Substitutions in a minibinder against a DUF1722 protein

The target is a DUF1722 domain-containing protein from Planococcaceae: MDKKRKEKERLWRTSKYEVLAHSESTYRFIQQRVNEASYDEVARWIDEAKRIEPTTGAVTNAYEHMWGYFKKKATTEERRIVFEQLHRFQHGELVEHDLWKTLYELAERYEETYLLQSTLLVPFKR

The starting binder has 83 residues: SIPEEVVEELEPYASGADFNELKGAVKRINEEALPEPGLSPAMRRLLKRYRPEFARAAETGDLDVLRSSVRRFISRVEREFLQ

Structure prediction before any mutation:
Amino acid sequence: MDKKRKEKERLWRTSKYEVLAHSESTYRFIQQRVNEASYDEVARWIDEAKRIEPTTGAVTNAYEHMWGYFKKKATTEERRIVFEQLHRFQHGELVEHDLWKTLYELAERYEETYLLQSTLLVPFKR
Amino acid sequence: SIPEEVVEELEPYASGADFNELKGAVKRINEEALPEPGLSPAMRRLLKRYRPEFARAAETGDLDVLRSSVRRFISRVEREFLQ
């Protein structure tokens, strides 16, 4: 089976939420083209996306997308904490690192392996 | 081994939240694994057995239905070829 295609797909699926946190439009651009693009093109687009300064809105959007993995299984208390953390981030009381840590703890608890491979969450693995 | 590669291709997307990504992974397995010259007859029969089930699940457009089919297939491959 094609090793270069598999590496490109792994690159995109592990980077896509980081790209989303920087730019929704760049996320959509890559998602629409990843199947036809070369590995080097996808890698370049990801690097370019990461140079865009994240806004509060972009980070909020990525956080809410990743929260979607848990919303049917999370407890009422976990849901309250997730949205309290988002509120505090939006008011400057937390930084985005704190949001990714919260998502990591949920992903580990619920064994969400797709999210655990995300470049946003990998740094929290022991 | 080809059974290991098939599981490695499917498993991440069976854990994801995107129907089209999982459908794409299934399509790639059907297109790439069946022509492999090193594919055992038993593994070939298993892939061919599941192909109609995957097609029916994919037609539903329902992530939970397709994921369930893929997870059953992965479990079967693991038991028969990787244990």
């Amino acid at each position: 089976m094609d090793k270069k295609r598999k590496e490109k797909e792994r690159l995109w699926r592990t980077s896509k939420y980081e790209v989303l946190a920087h730019s929704e439009s760049t996320y959509r651009f890559i998602q629409q083209r990843v199947n036809e693009a070369s590995y080097d093109e996808v890698a370049r687009w990801i690097d370019e996306a990461k140079r865009i300064e994240p806004t509060t809105g972009a980070v909020t959007n990525a956080y809410e997308h990743m929260w979607g993995y848990f919303k049917k299984k999370a407890t009422t208390e976990e849901r309250r904490i997730v949205f309290e953390q988002l509120h505090r981030f939006q008011h400057g009381e937390l930084v985005e690192h704190d949001l990714w840590k919260t998502l990591y703890e949920l992903a580990e608890r619920y064994e969400e392996t797709y999210l655990l491979q995300s470049t946003l969450l990998v740094p929290f693995k022991r | 081994s080809i059974p290991e590669e098939v599981v490695e291709e499917l498993e991440p997307y069976a854990s994801g939240a995107d129907f089209n990504e999982l459908k794409g992974a299934v399509k790639r397995i059907n297109e790439e694994a069946l022509p492999e010259p090193g594919l055992s007859p038993a593994m070939r029969r298993l892939l061919k057995r599941y192909r109609p089930e995957f097609a029916r699940a994919a037609e539903t457009g329902d992530l939970d239905v397709l994921r369930s089919s893929v997870r059953r297939f992965i479990s079967r491959v693991e038991r028969e070829f990787l244990q």

The site is mainly helical. It presents the target's basic R5, K6, R13 and K16, its acidic E9, and the rings of Y69 and Y114. The binder meets it with its first two helices and the loop between them. All structures and outcomes here come from computed models of the complex, not from measurement. Each round makes substitutions in the template, the best binder so far, and they carry forward only if the variant scores above it.

Round 1. A17→G + E21→A + E36→V. Loop residue A17 rests against target Y69 and hydrogen-bonds to it through the backbone. E21, in helix 2, pairs with target K16 and hydrogen-bonds to Y114, while E36, in a later loop, bonds to the backbone of target M1. Predicted affinity falls steeply, and the variant cannot be placed reliably on the target. Losing two carboxylates that make polar contacts is a plausible cause, but the three effects cannot be separated.

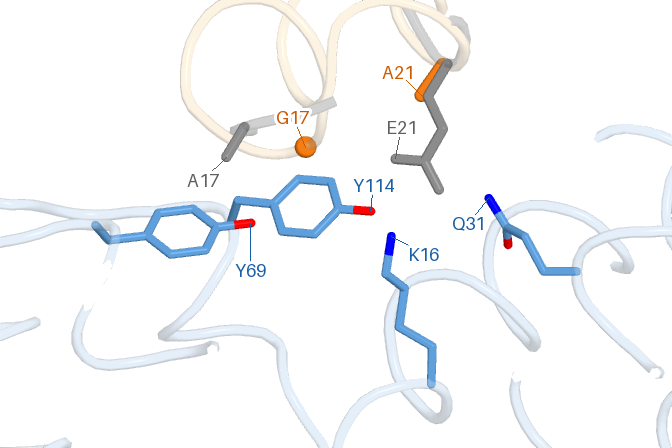
E21→A and A17→G overlaid on the template's pose near target K16, Y69 and Y114, with old side chains gray, new ones orange and target residues blue. The close-ups each come from a single predicted structure, whose polar contacts are dashed; the text follows the consensus of the predictions, so the two can differ.

Round 2. A17→G. The alanine's contacts with target Y69 are now tested alone. The substitution is predicted to be neutral, and the template stays. Glycine keeps the backbone hydrogen bond, which needs no side chain. Binder E21 gains contact with target K16, while S15 loses its bond to target T113. The methyl group seems dispensable, which points to the glutamate substitutions in round 1.

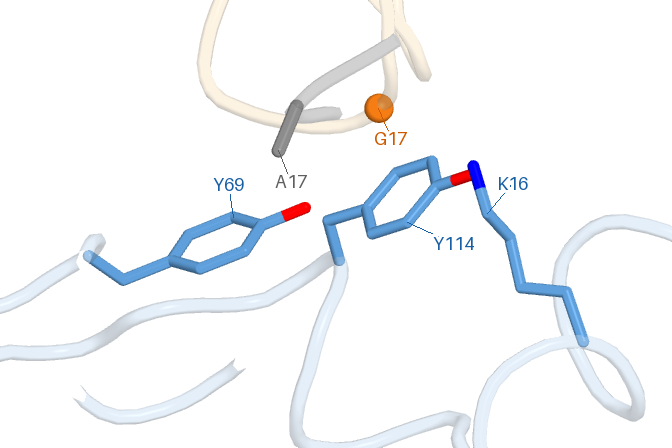
A17→G near target K16, Y69 and Y114, with the old binder overlaid on the new pose.

Round 3. Y13→L + E32→Q. In helix 1, Y13 lies against target R13 and Y114 and hydrogen-bonds to the arginine. E32, in helix 2, touches target M1 and forms a salt bridge with R5. The pair is predicted to be severely damaging, and no dependable complex emerges. Leucine lacks the ring and hydroxyl, and glutamine lacks the charge; either loss could matter.

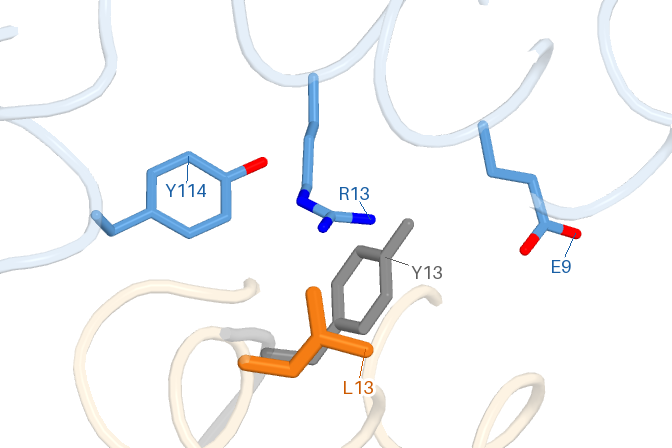
Y13→L overlaid on the template's pose near target E9, R13 and Y114.

Round 4. E9→D + A17→G. The binder's E9, in helix 1, forms a salt bridge with target R5 but lies close to the like charge of the target's own E9. A17 contacts target Y69. This variant scores far above the template and replaces it. D9 pairs with target K6, and G17 only grazes its neighbors. Binder D18 now lies against target Q31, N20 hydrogen-bonds to Q31 and N35, and R28 escapes the like charge of target R5. Since glycine alone was neutral, the gain points to D9, whose shorter side chain probably eases repulsion and lets the binder settle differently.

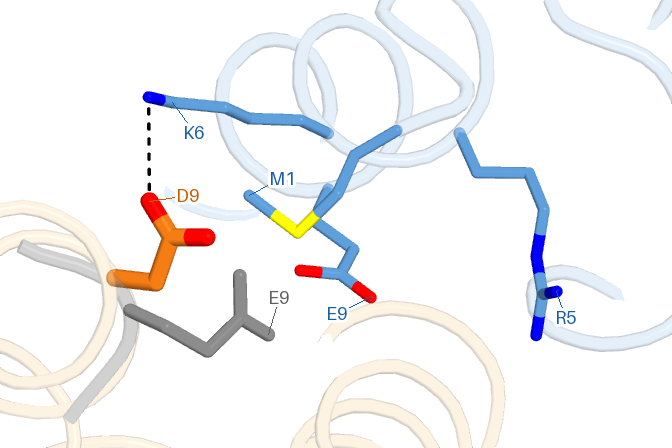
E9→D beside target M1, R5, K6 and E9.

Round 5. P3→A. This proline, at the start of helix 1, has no lasting contact with the target. The substitution is predicted to be deleterious. Alanine makes no contact either, and binder R28 loses touch with target K6. Proline often suits a helix's first turn, but the contacts offer no clear explanation.

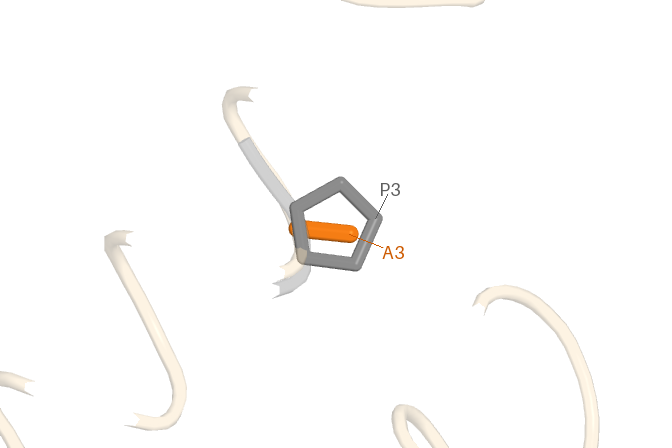
P3→A, with no target residue close enough to be drawn.

Round 6. S15→K. In the loop, S15 only brushes target Y69, E112 and Y114. Predicted affinity rises, and K15 enters the template. The lysine lightly touches the same residues and T113, while binder G17 regains its backbone bond to target Y69. No salt bridge with E112 appears, so the gain may come from a small adjustment of the loop.

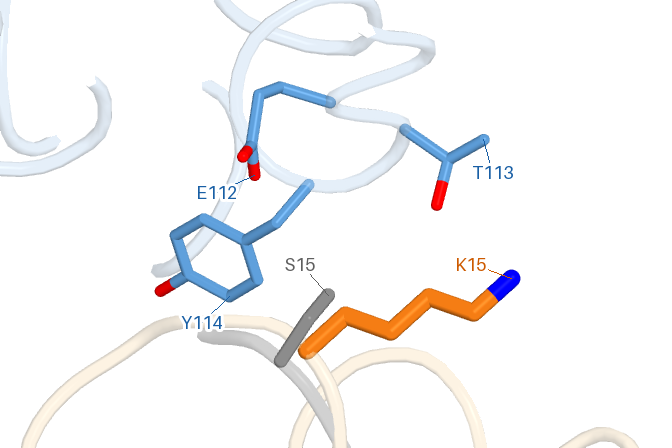
S15→K near target E112, T113 and Y114.

Round 7. D18→S. This loop aspartate forms a salt bridge with target K16, and both touches and hydrogen-bonds to Q31. The variant scores far below the template. Serine makes no sustained contact, binder N20 loses bonds to target Q31 and N35, and Y13 parts from target Y114. The carboxylate appears to anchor the loop and support its neighbors' contacts.

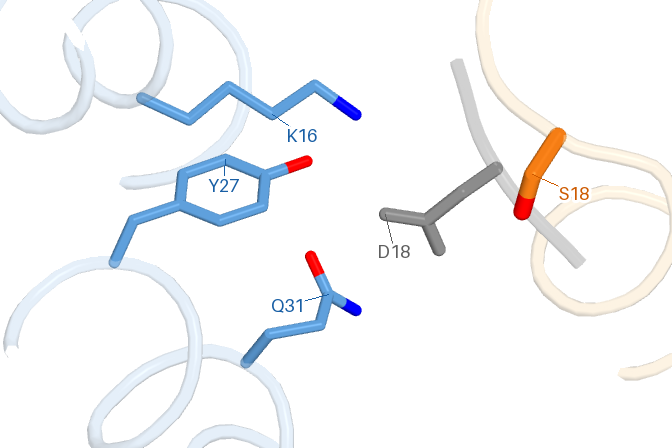
D18→S near target K16, Y27 and Q31.

Round 8. G16→S + N20→E + E36→S. G16, in the loop, skims target Y69 and Y114. N20, early in helix 2, hydrogen-bonds to target N35 and the backbone of Q31, and E36 bonds to the backbone of target M1. The combination is predicted to be strongly deleterious, leaving the binding pose uncertain. Glutamate cannot donate a hydrogen bond as the asparagine amide can, and serine may restrict the loop, but no single cause is isolated.

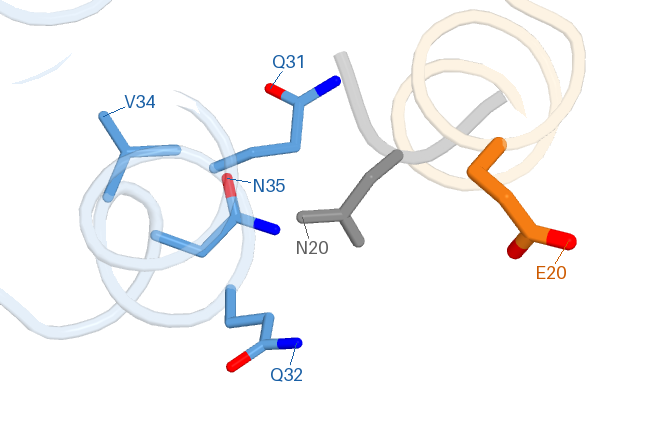
N20→E near target Q31, Q32, V34 and N35.

Round 9. I29→V. The isoleucine, in helix 2, makes only glancing contact with target M1. Predicted affinity falls sharply. Valine has no lasting target contact, binder N20 loses its bonds to target N35, and R28 bonds to N35 but again approaches target R5. So large an effect from one methylene suggests that I29 helps position the helix, since its own contact explains little.

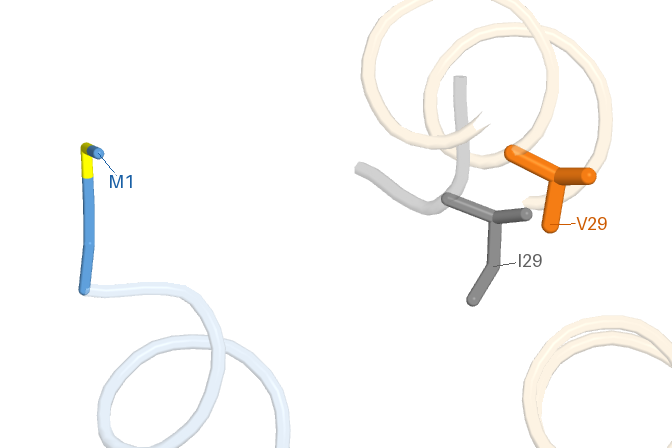
I29→V beside target M1.

Round 10. D9→S + K15→S + A33→I. D9 pairs with target K6, K15 lightly touches the region around target T113, and A33, in helix 2, grazes target M1. Together the substitutions are predicted to be advantageous, and all three carry forward. S9 just reaches target K6, S15 remains peripheral, and I33 makes no sustained contact. Binder E5 and E32 also lose contact with the target's N-terminus. These changes do not explain the gain, but neither the K6 salt bridge nor the lysine at position 15 is indispensable.

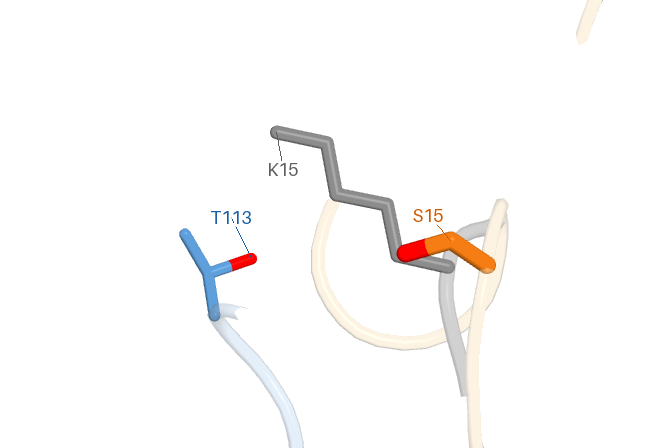
K15→S beside target T113.

Round 11. E21→Y. The glutamate lies against target W12 and K16, forms a salt bridge with the lysine and hydrogen-bonds to Y114. Tyrosine is predicted to be highly damaging, and the model finds no convincing placement for the binder. A bulky neutral ring cannot keep the ion pair and probably fits poorly among these large side chains.

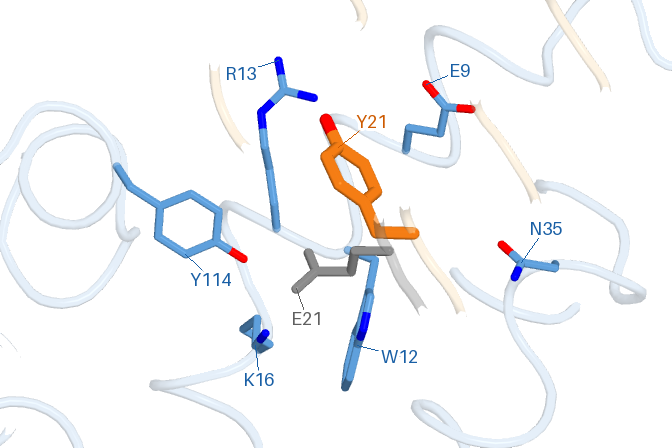
E21→Y overlaid on the template's pose near target W12, R13, K16 and Y114.

Round 12. A25→K. This small helix 2 residue is in faint contact with target E9. The variant scores far below the template. K25 does form a salt bridge with target E9, but binder Y13 loses its bond to target R13, N20 loses one to target N35, and R28 moves from target K6 toward R5. The long side chain probably disturbs more than its ion pair repays.

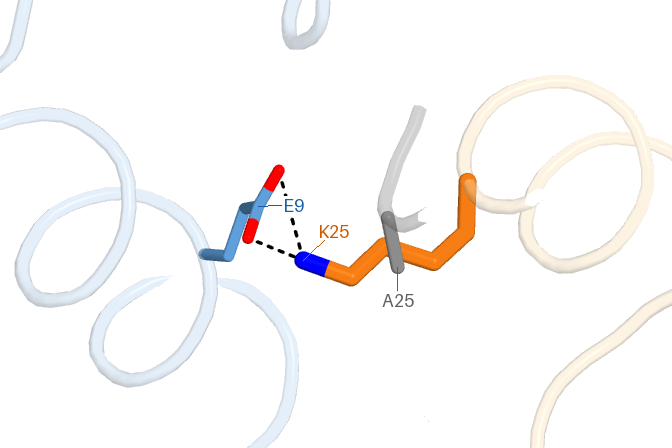
A25→K beside target E9.

Round 13. D18→E + R28→L + E31→M. D18 engages target K16 and Q31. In helix 2, R28 lies along target R5, K6 and E9, pairing with the last, while E31 pairs with target R5. Predicted affinity falls a long way. E18 hydrogen-bonds to target Y27, Q31 and H65 but no longer pairs with K16. L28 touches only target R5, and M31 makes no lasting contact. All three positions lose their salt bridges, a likely cause, though their shares are unknown.

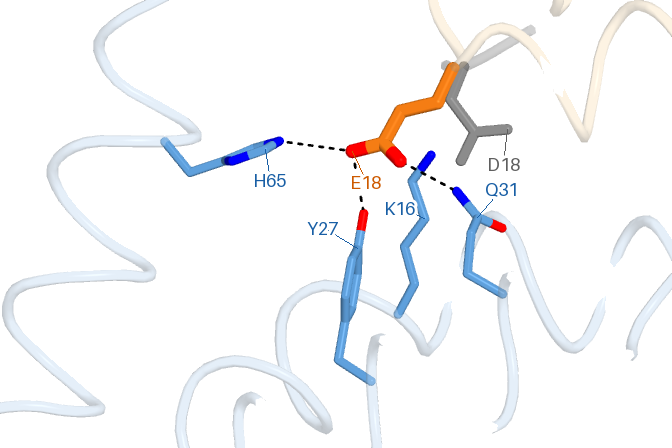
D18→E near target K16, Y27, Q31 and H65.

Round 14. D18→N. The aspartate that holds target K16 and Q31 becomes an amide of nearly the same shape. This is predicted to be strongly deleterious. N18 loses the salt bridge and only brushes target Q31. Taken with the serine of round 7, the result suggests that the position needs negative charge, and that polarity alone is insufficient.

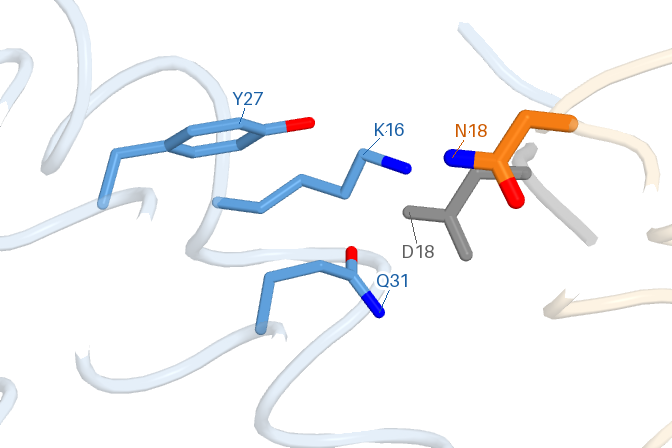
D18→N near target K16, Y27 and Q31.

Round 15. E21→D + A25→L. E21 engages target W12, K16 and Y114, while A25, a helical turn away, grazes target E9. The pair scores far below the template and yields no trustworthy pose. Aspartate keeps the charge but may fall short of its partners, and leucine may crowd the interface as lysine seemed to. Either could account for the loss.

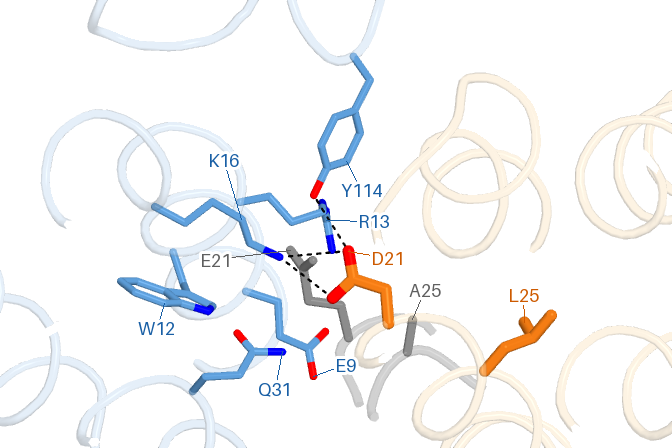
E21→D and A25→L near target E9, W12, K16 and Y114.

Round 16. Y13→V + G17→A. Y13 contacts target R13 and Y114, hydrogen-bonding to the former, and G17 bonds to target Y69 through its backbone. The change is predicted to be very damaging. V13 keeps only a nonpolar contact with target R13, while A17 retains the backbone bond and rests against Y69. Binder E21 shifts from target W12 and K16 toward R13 and Y114. The lost tyrosine is the likelier cause, although alanine and glycine at 17 were equivalent only in an earlier template.

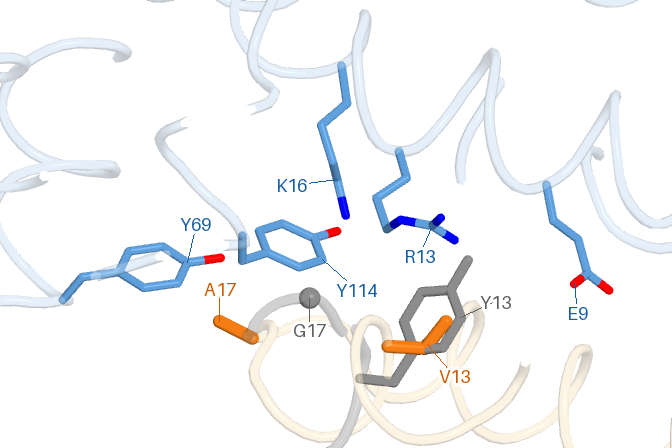
Y13→V and G17→A near target R13, K16, Y69 and Y114.

Round 17. R28→Q. The arginine runs along target R5 and K6 and forms a salt bridge with target E9. Predicted affinity falls greatly. Q28 touches target M1 and R5 but loses K6 and E9, and a new salt bridge between binder D64 and target K72 does not compensate. Arginine's reach and positive charge both seem suited to this spot.

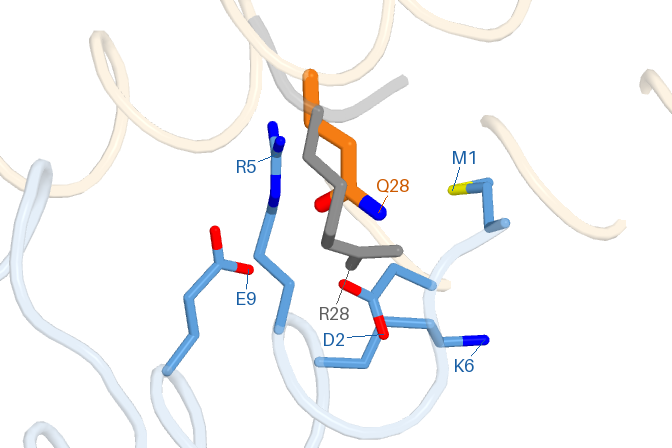
R28→Q near target M1, R5, K6 and E9.

The best design is the template from round 10. It differs from the start by E9→S + A17→G + A33→I, scores far above it, and has a confidently modelled interface: SIPEEVVESLEPYASGGDFNELKGAVKRINEEILPEPGLSPAMRRLLKRYRPEFARAAETGDLDVLRSSVRRFISRVEREFLQ

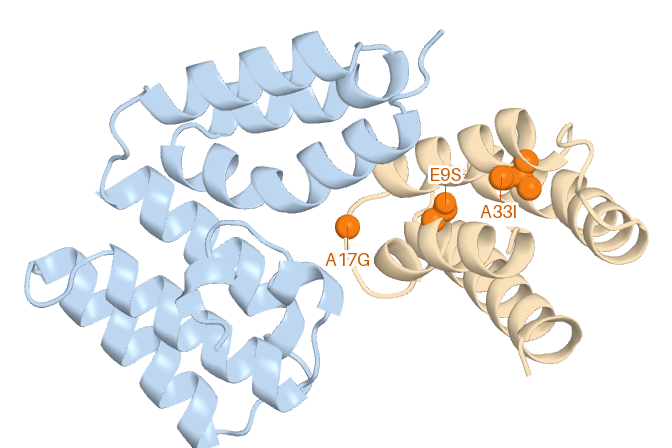
The final complex, with the target pale blue, the binder pale orange and side chains that differ from the start as orange spheres.

The predictions favor a binder that meets target K16 with two carboxylates: aspartate at 18, which also bonds to target Q31, and glutamate at 21, which also reaches target W12 and Y114. Arginine at 28 supplies the partner for target E9. Single substitutions support all three. Evidence from combined substitutions also favors tyrosine at 13 against target R13 and Y114, asparagine at 20 for target Q31 and N35, and glutamates at 31 and 32 for target R5.

Around these anchors, the models favor a short side chain at binder position 9, a small one at 25, and a backbone at 17 that can bond to target Y69. P3 and I29 are worth keeping despite making little or no contact. They disfavor neutralizing the charged anchors, bringing like charges together, and adding a salt bridge at the cost of established hydrogen bonds.